# Antibody design against ribosomal protein L33

An arginine on one strand of bacterial 50S ribosomal protein L33 met both chains of the starting antibody Fv, at a site where basic and aromatic side chains lie close together. All structures and binding changes described here were computed by modelling each variant, and none was measured.

Target: MIEFYDVKSRSKVKVPEANIVKKKTTRKTKSGATQTRYQFVAEYNGMKLFKFINEETFNKATDIKEGK

Starting Fv: VH: EVQLVESGGGLVQPGGSLRLSCAASGFTFSKFFMNWVRQAPGKGLEWVGEILNKNYDYTTHYAESVKGRFTISRDDSKNSLYLQMNSLKTEDTAVYYCARLENPFLLTNWDDEEESPWGQGTTVTVSS VL: DIVMTQTPLSLSVTPGQPASISCKSSQSVLLDEGNTFLNWVLQKPGQSPQRLIYEASGRDSGVPDRFSGSGSGTDFTLKISRVEAEDVGVYYCMQQFRLYTFGQGTKLEIK

The two are predicted to dock like this:
Amino acid sequence: MIEFYDVKSRSKVKVPEANIVKKKTTRKTKSGATQTRYQFVAEYNGMKLFKFINEETFNKATDIKEGK
Amino acid sequence: EVQLVESGGGLVQPGGSLRLSCAASGFTFSKFFMNWVRQAPGKGLEWVGEILNKNYDYTTHYAESVKGRFTISRDDSKNSLYLQMNSLKTEDTAVYYCARLENPFLLTNWDDEEESPWGQGTTVTVSS
Amino acid sequence: DIVMTQTPLSLSVTPGQPASISCKSSQSVLLDEGNTFLNWVLQKPGQSPQRLIYEASGRDSGVPDRFSGSGSGTDFTLKISRVEAEDVGVYYCMQQFRLYTFGQGTKLEIK
Repeated sequence: MIEFYDVKSRSKVKVPEANIVKKKTTRKTKSGATQTRYQFVAEYNGMKLFKFINEETFNKATDIKEGK
Repeated sequence: EVQLVESGGGLVQPGGSLRLSCAASGFTFSKFFMNWVRQAPGKGLEWVGEILNKNYDYTTHYAESVKGRFTISRDDSKNSLYLQMNSLKTEDTAVYYCARLENPFLLTNWDDEEESPWGQGTTVTVSS
Repeated sequence: DIVMTQTPLSLSVTPGQPASISCKSSQSVLLDEGNTFLNWVLQKPGQSPQRLIYEASGRDSGVPDRFSGSGSGTDFTLKISRVEAEDVGVYYCMQQFRLYTFGQGTKLEIK
């Protein structure tokens, strides 16, 4: 179970890992620097919920499917 | 360029009604939550309410001071946000802004994460 | 209800000098590491508000790097390393963890 924020109810909720994918996104900033962001994305009550994670957490989550 | 343009402000008597509009351009309006924020003359900013996107069933939330009197709606096909204000009080006198107050979880881990546009505001005066 | 308390409420600064604004929330606005529901907004004289800082420390597009945000949990700080004339206005912190609440504002002036 991983904790997310449900924006609809404005409360914390817990989502099973089976309903979560992990995501890596790379962007260039205005200054030209490369930014990398990691997320968990959950399916919860017909909604998608998002949460930023660090690289260590992304890499350790080997049993969570990588999505895009 | 990203733009938000409010309209519909004016002078209205206590107990009256008024409908504000906000026209959005330069971004994919349907992806974002939208907000109304107001500022009474000489005062600070006060959040009025929000409407979420389709992913969250267009759910609305309101400040306690306006709950039951104000209704927020949106039309994604017209890139438009609305505020219906009923049972107006003198304390509702303010400049009303529409704004994209980014939610951290929709923050814009997308290309828009570094923007939070506000309109120029429209003035509502509730006075006898 | 999450109350946001700013200090000071006004600030008069010589150009080129640093400025620091504190914001304290009555409850934590942190979900977990890297997910902080705190923004800083500037309203320049005669203008609409504009966001400067998101997630306590992220700068919005076009915001100079002399602006920096820090803090977590309940205590947050906005720093301007070298105040310039265009920095005058009212600075608000805003939480978005439980609905939305603005601080009272801090008016920055040039002396």

Numbering runs sequentially along each chain. Antibody residues are marked heavy-chain or light-chain, and all others belong to the target. Each design was compared with its parent, the best design up to that point.

## CDR-H3 and CDR-L3 around Arg10

Design 1, heavy-chain N103R/N109T with light-chain Y100Q, was predicted to be harmless but no better, so the starting Fv remained the parent. Neither heavy-chain position made a lasting contact before or after. The light-chain glutamine lost the tyrosine's hydrogen bond and packing with target Arg10, perhaps offset by a new hydrogen bond from the backbone of light-chain Leu30 to target Lys12.

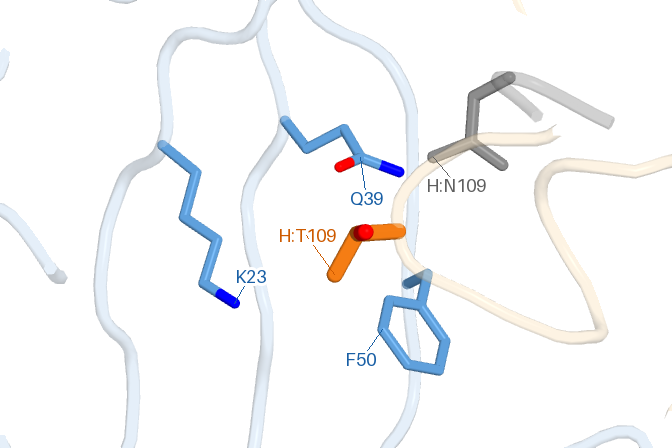
Heavy-chain N109T near target Lys23, Gln39 and Phe50, with the old binder laid onto the new pose (old side chain gray, new orange, target blue). Here and below, any dashes link polar atoms that lie close in one sampled model; the text follows the consensus of the predictions, so the two can differ.

Design 2, heavy-chain N103Y/E113R, raised computed binding and became the parent. Where the asparagine had made no stable contact, the tyrosine lay against target Tyr5, Val7 and Arg10 and hydrogen-bonded to Arg10; a ring with a hydroxyl suits such a mixed patch. E113R traded a salt bridge with target Arg37 for a nearby like charge, but added packing on Phe52. Heavy-chain Pro104 also reached Phe52, while heavy-chain Phe105 gained Val7 packing and a backbone hydrogen bond to Gln39. Neither edit was tested alone.

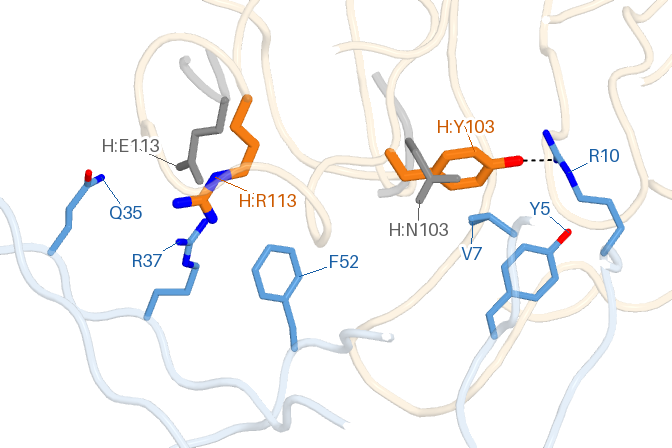
Heavy-chain N103Y/E113R with target Tyr5, Val7, Arg10, Arg37 and Phe52.

## CDR-L1 along Lys51 and Phe52

Design 3, light-chain D32H, was predicted to be harmful. Histidine rested against target Glu3 and Lys12 but gave up the aspartate's salt bridge to Lys51, and several CDR-H3 contacts disappeared. The charge pair was probably worth more than the new packing.

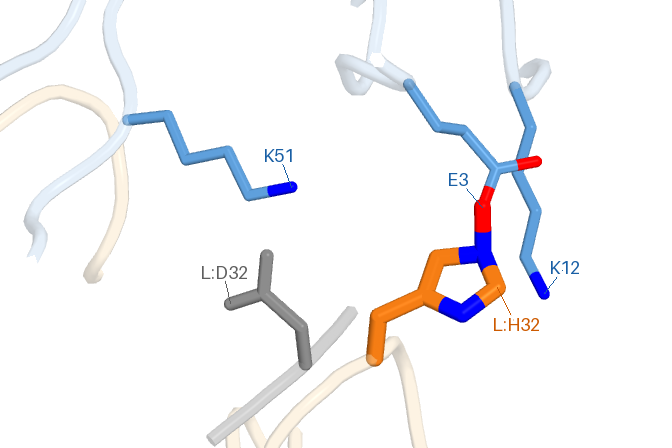
Light-chain D32H with target Glu3, Lys12 and Lys51.

In design 4, heavy-chain L52W with light-chain N35Y/F97Y, computed binding fell sharply. Tryptophan kept target Val7 and added Lys8. Light-chain Tyr35 contacted Phe4, Tyr5, Phe50 and Lys51, but abandoned the asparagine's hold on Phe52 and its backbone. Light-chain Tyr97 lost Lys12, and heavy-chain Tyr56 lost Val7 and Lys48. The larger side chains may together have shifted the fit.

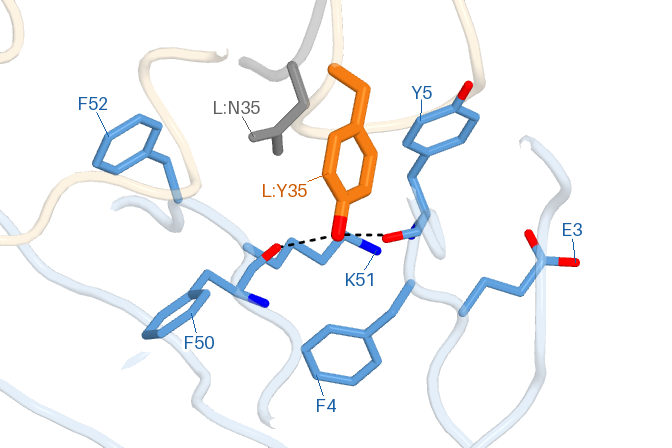
Light-chain N35Y with target Phe4, Tyr5, Phe50, Lys51 and Phe52.

Design 5, light-chain G34N, was favored by the calculation and carried forward. Glycine had only grazed target Phe52, whereas asparagine packed against both Phe52 and Ile53, apparently filling unused space. Elsewhere, heavy-chain Arg113 gained a hydrogen bond to Thr25, and heavy-chain Leu52 left Val7.

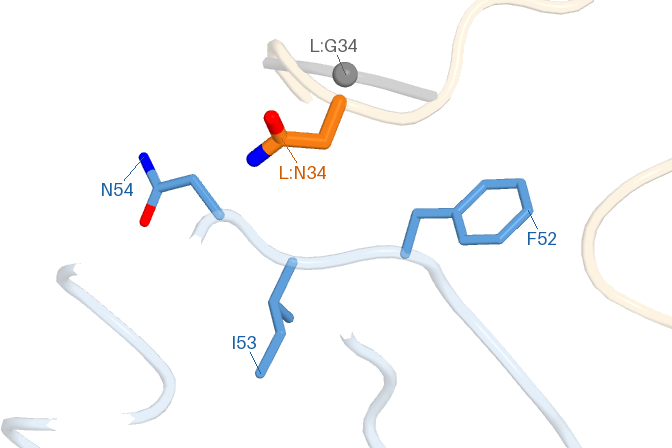
Light-chain G34N with target Phe52, Ile53 and Asn54.

## The surfaces around Tyr5 and Arg37

Design 6, heavy-chain Y103R, lowered computed binding. Arginine merely brushed target Tyr5 and Val7 and lost the tyrosine's contacts with Arg10. A flexible cation is plausibly a poor substitute for a ring beside another arginine.

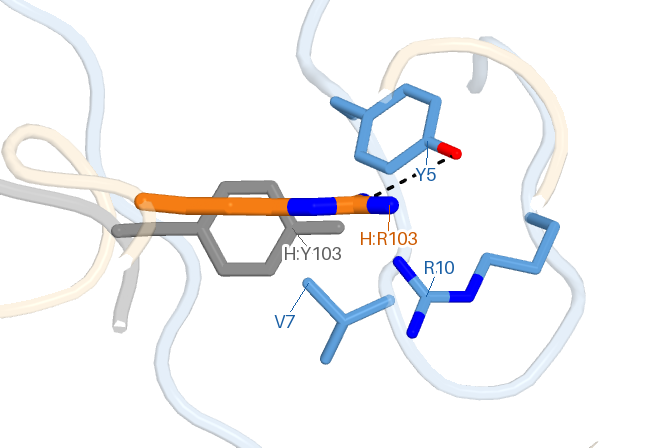
Heavy-chain Y103R with target Tyr5, Val7 and Arg10.

Design 7, light-chain F37W/E55D, was disfavored by the calculation. Tryptophan sat against target Tyr5, as phenylalanine had. Aspartate, one carbon shorter than glutamate, kept neither the salt bridge to Arg37 nor the packing on Phe52. Lost reach is a likely cause, although the bulkier ring may have contributed.

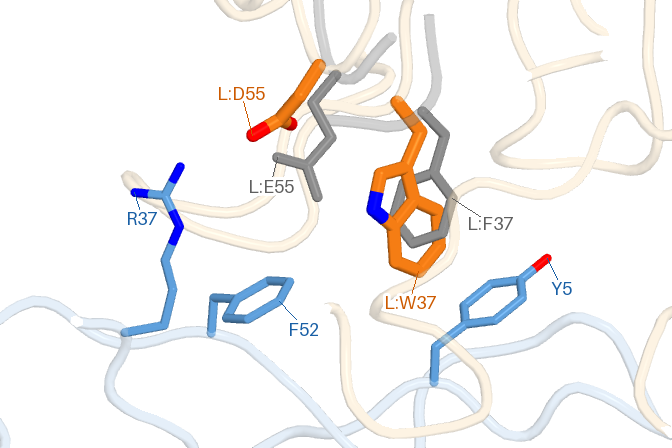
Light-chain F37W/E55D with target Tyr5, Arg37 and Phe52.

Design 8, heavy-chain W110Q with light-chain N34E/F97V, was predicted to be very harmful. The broad tryptophan ring had covered target Thr26, Arg27, Gln35, Thr36 and Arg37; glutamine managed only Arg27 packing and a hydrogen bond to Arg37. Light-chain Glu34 scarcely met the target, and light-chain Val97 no longer packed against Tyr5 or Lys12. Losing packing in three places probably explains the size of the drop.

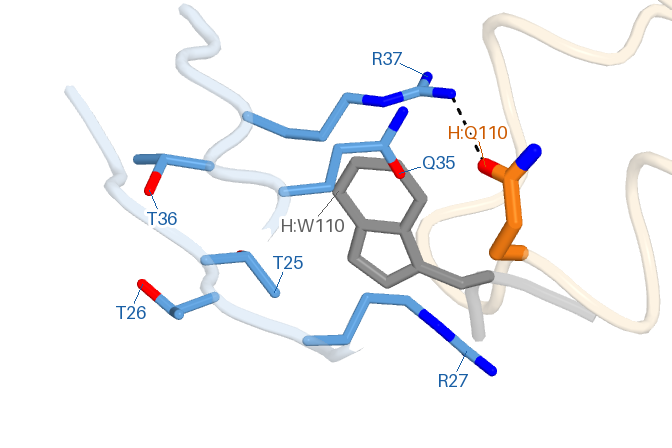
Heavy-chain W110Q with target Thr25 to Arg27 and Gln35 to Arg37.

With light-chain F37Y/L99R in design 9, computed binding went down. The ring still met target Tyr5, and arginine, like leucine, hardly reached Arg10, so the direct contacts explain little. Elsewhere, light-chain Tyr100 lost its hydrogen bond to Arg10, and CDR-H3 lost contacts with Phe52 and Thr25.

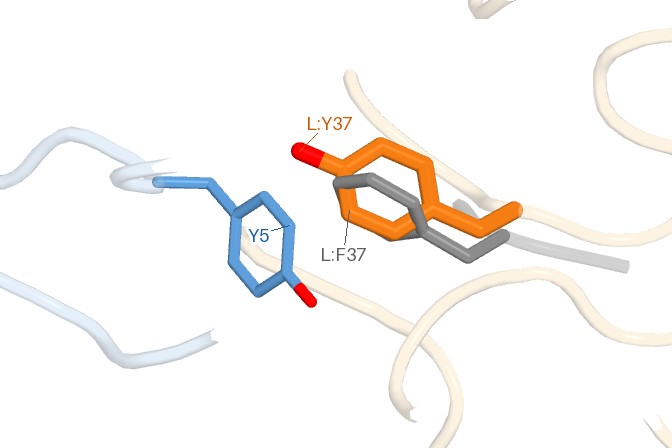
Light-chain F37Y with target Tyr5.

Design 10, heavy-chain E50D/Y103Q/P104Y, left computed binding about level and was not kept. Aspartate preserved the salt bridge to target Arg10, but glutamine lost the tyrosine's contacts, and heavy-chain Tyr104 only skimmed Phe52, where proline had packed. New CDR-H2 packing on Val7 and Lys8 may have compensated. In this combination, heavy-chain Tyr103 was dispensable.

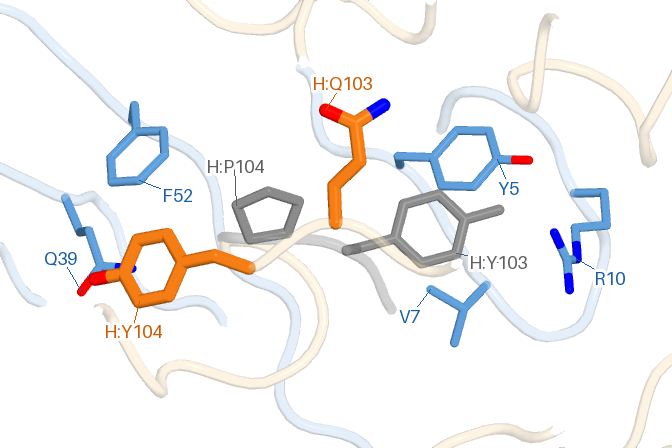
Heavy-chain Y103Q/P104Y with target Tyr5, Val7, Arg10, Gln39 and Phe52.

Design 11, light-chain F97V alone, was predicted to be harmful. The backbone hydrogen bond to target Tyr5 survived, but packing against Tyr5 and Lys12 did not, suggesting that valine is too small to span them. The drop was milder than in design 8, implicating that design's other edits as well.

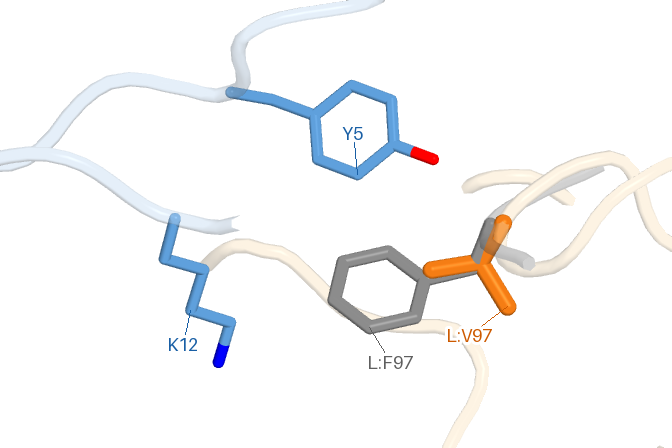
Light-chain F97V with target Tyr5 and Lys12.

Design 12, light-chain R98K, was harmless in the calculation, and the parent stayed. One long cation replaced another, and both made only glancing contact with target Tyr5.

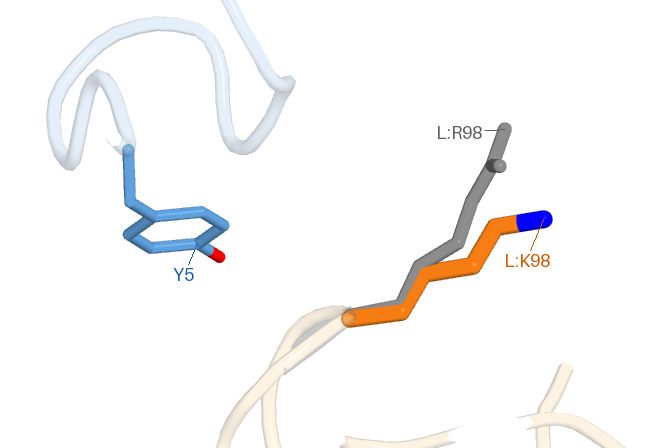
Light-chain R98K with target Tyr5.

## The stretch from Met47 to Phe52

Design 13, light-chain N35Q, was strongly disfavored by the calculation. Glutamine still hydrogen-bonded to the backbone of target Phe52 but lost the asparagine's packing on Lys51 and Phe52. Heavy-chain Pro104 also slipped off Phe52. One extra methylene seems to have been enough to disturb a close fit.

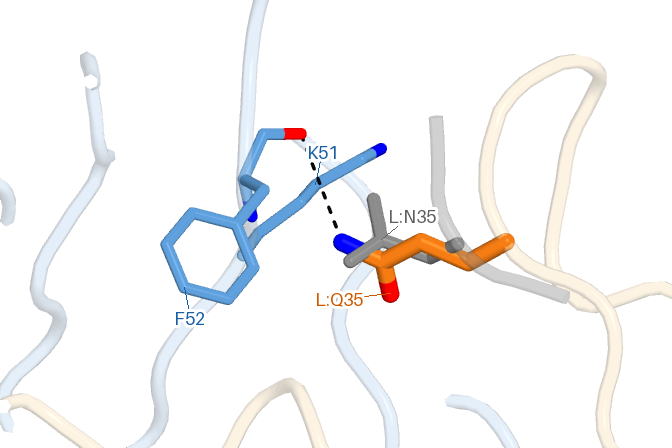
Light-chain N35Q with target Lys51 and Phe52.

Design 14, heavy-chain N55V with light-chain N35H/L99F, brought computed binding down. Histidine kept target Lys51 and the bond to the Phe52 backbone, but stopped packing against Phe52, as had every replacement for light-chain Asn35. Valine lost faint contacts with Met47 and Lys48, while phenylalanine gained packing on Arg10. The individual effects could not be separated.

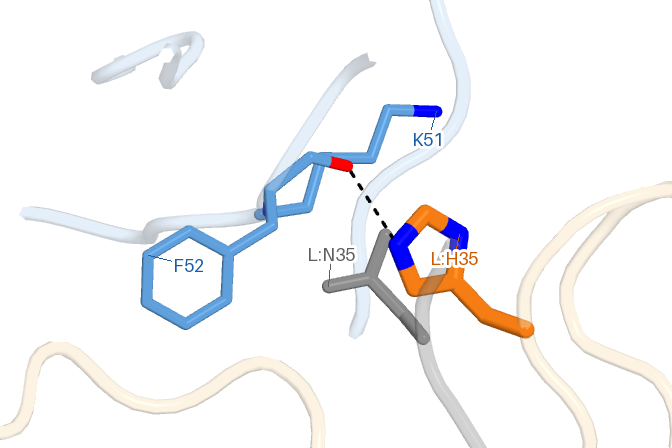
Light-chain N35H with target Lys51 and Phe52.

Design 15, heavy-chain N55A with light-chain L30E/R98K, was predicted to be helpful and became the parent. The three positions remained at the fringe, near target Met47, Lys12 and Tyr5 respectively, while heavy-chain His61 gained packing on Arg10. Glutamate might complement the charge of Lys12, but the contacts do not clearly explain the gain. R98K alone had been neutral.

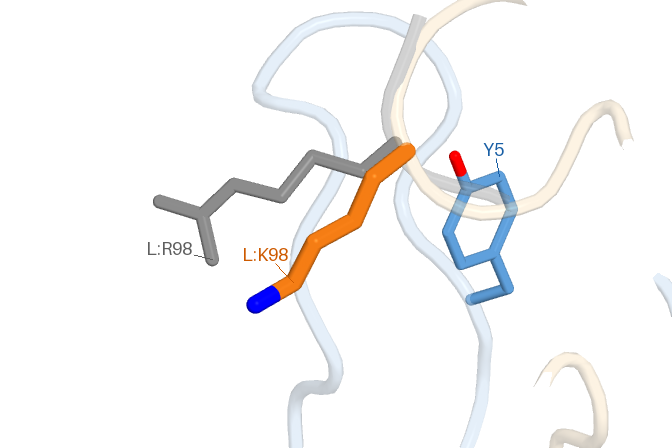
Light-chain R98K beside target Tyr5.

In design 16, heavy-chain F105I with light-chain E55I, computed binding decreased. Both isoleucines still lay against target Phe52. However, the heavy-chain position lost Val7, Phe50 and its backbone hydrogen bond to Gln39, and the light-chain position lost its salt bridge to Arg37. Either set of losses could be responsible.

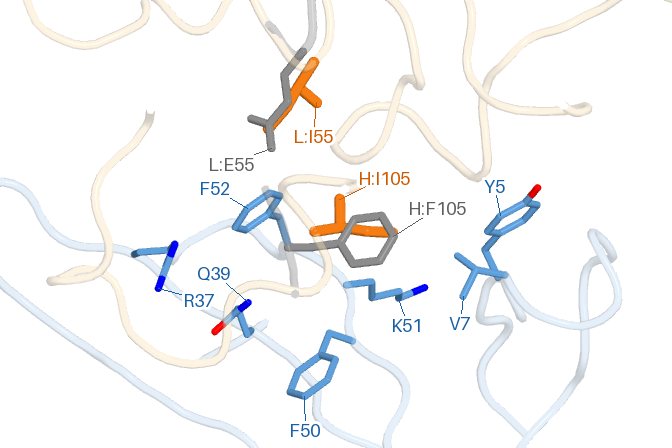
Heavy-chain F105I and light-chain E55I with target Val7, Arg37, Gln39, Phe50 and Phe52.

Design 17, heavy-chain Y56M/Y103Q with light-chain E55R, was disfavored by the calculation. Methionine retained packing on target Val7 and Met47 but lacked the hydrogen bond to the Lys48 backbone. Glutamine again found no stable partner, and arginine turned the salt bridge with Arg37 into a meeting of like charges. Repulsion is a plausible contributor, though it was not isolated.

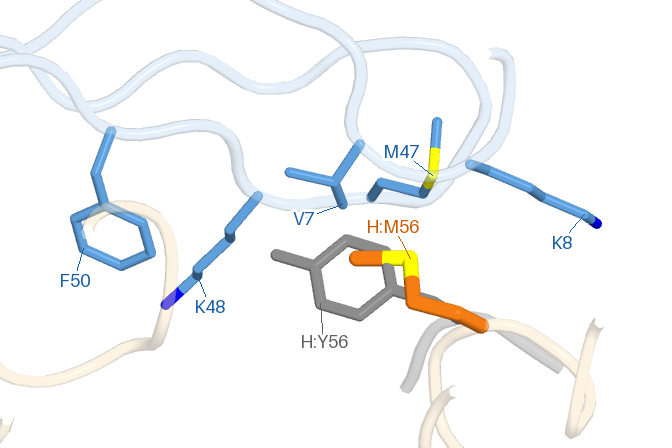
Heavy-chain Y56M with target Val7, Met47 and Lys48.

## The whole interface

Design 15 was the best overall, with a confidently modelled interface and predicted binding far better than at the start. It carried heavy-chain N55A/N103Y/E113R and light-chain L30E/G34N/R98K.

Final Fv: VH: EVQLVESGGGLVQPGGSLRLSCAASGFTFSKFFMNWVRQAPGKGLEWVGEILNKAYDYTTHYAESVKGRFTISRDDSKNSLYLQMNSLKTEDTAVYYCARLEYPFLLTNWDDREESPWGQGTTVTVSS VL: DIVMTQTPLSLSVTPGQPASISCKSSQSVELDENNTFLNWVLQKPGQSPQRLIYEASGRDSGVPDRFSGSGSGTDFTLKISRVEAEDVGVYYCMQQFKLYTFGQGTKLEIK

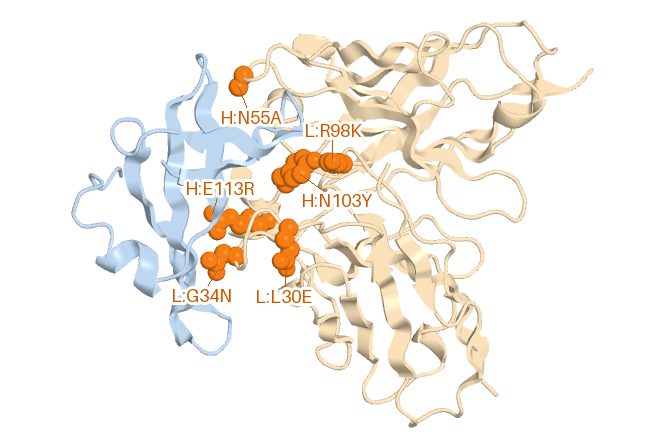
The final complex, with the target pale blue, the binder pale orange and side chains that differ from the start as orange spheres.

The predictions favored a close fit along target Lys51 to Ile53: an acid at light-chain 32 and compact asparagines at light-chain 34 and 35. Around target Tyr5 they favored rings, namely light-chain Phe97 and heavy-chain Tyr103, although one combination tolerated losing the latter. Single edits supported each of these choices.

Combined edits pointed more tentatively to a broad ring at heavy-chain 110, phenylalanine at heavy-chain 105, tyrosine at heavy-chain 56, and a glutamate at light-chain 55 long enough to reach target Arg37. Acids at heavy-chain 50 and 57 paired with target Arg10 and Lys8, but their charges were never removed.

The calculations argued against enlarging light-chain Asn35, replacing well-packed rings with smaller aliphatic side chains, putting arginine in place of heavy-chain Tyr103, and breaking the light-chain salt bridges to target Lys51 and Arg37.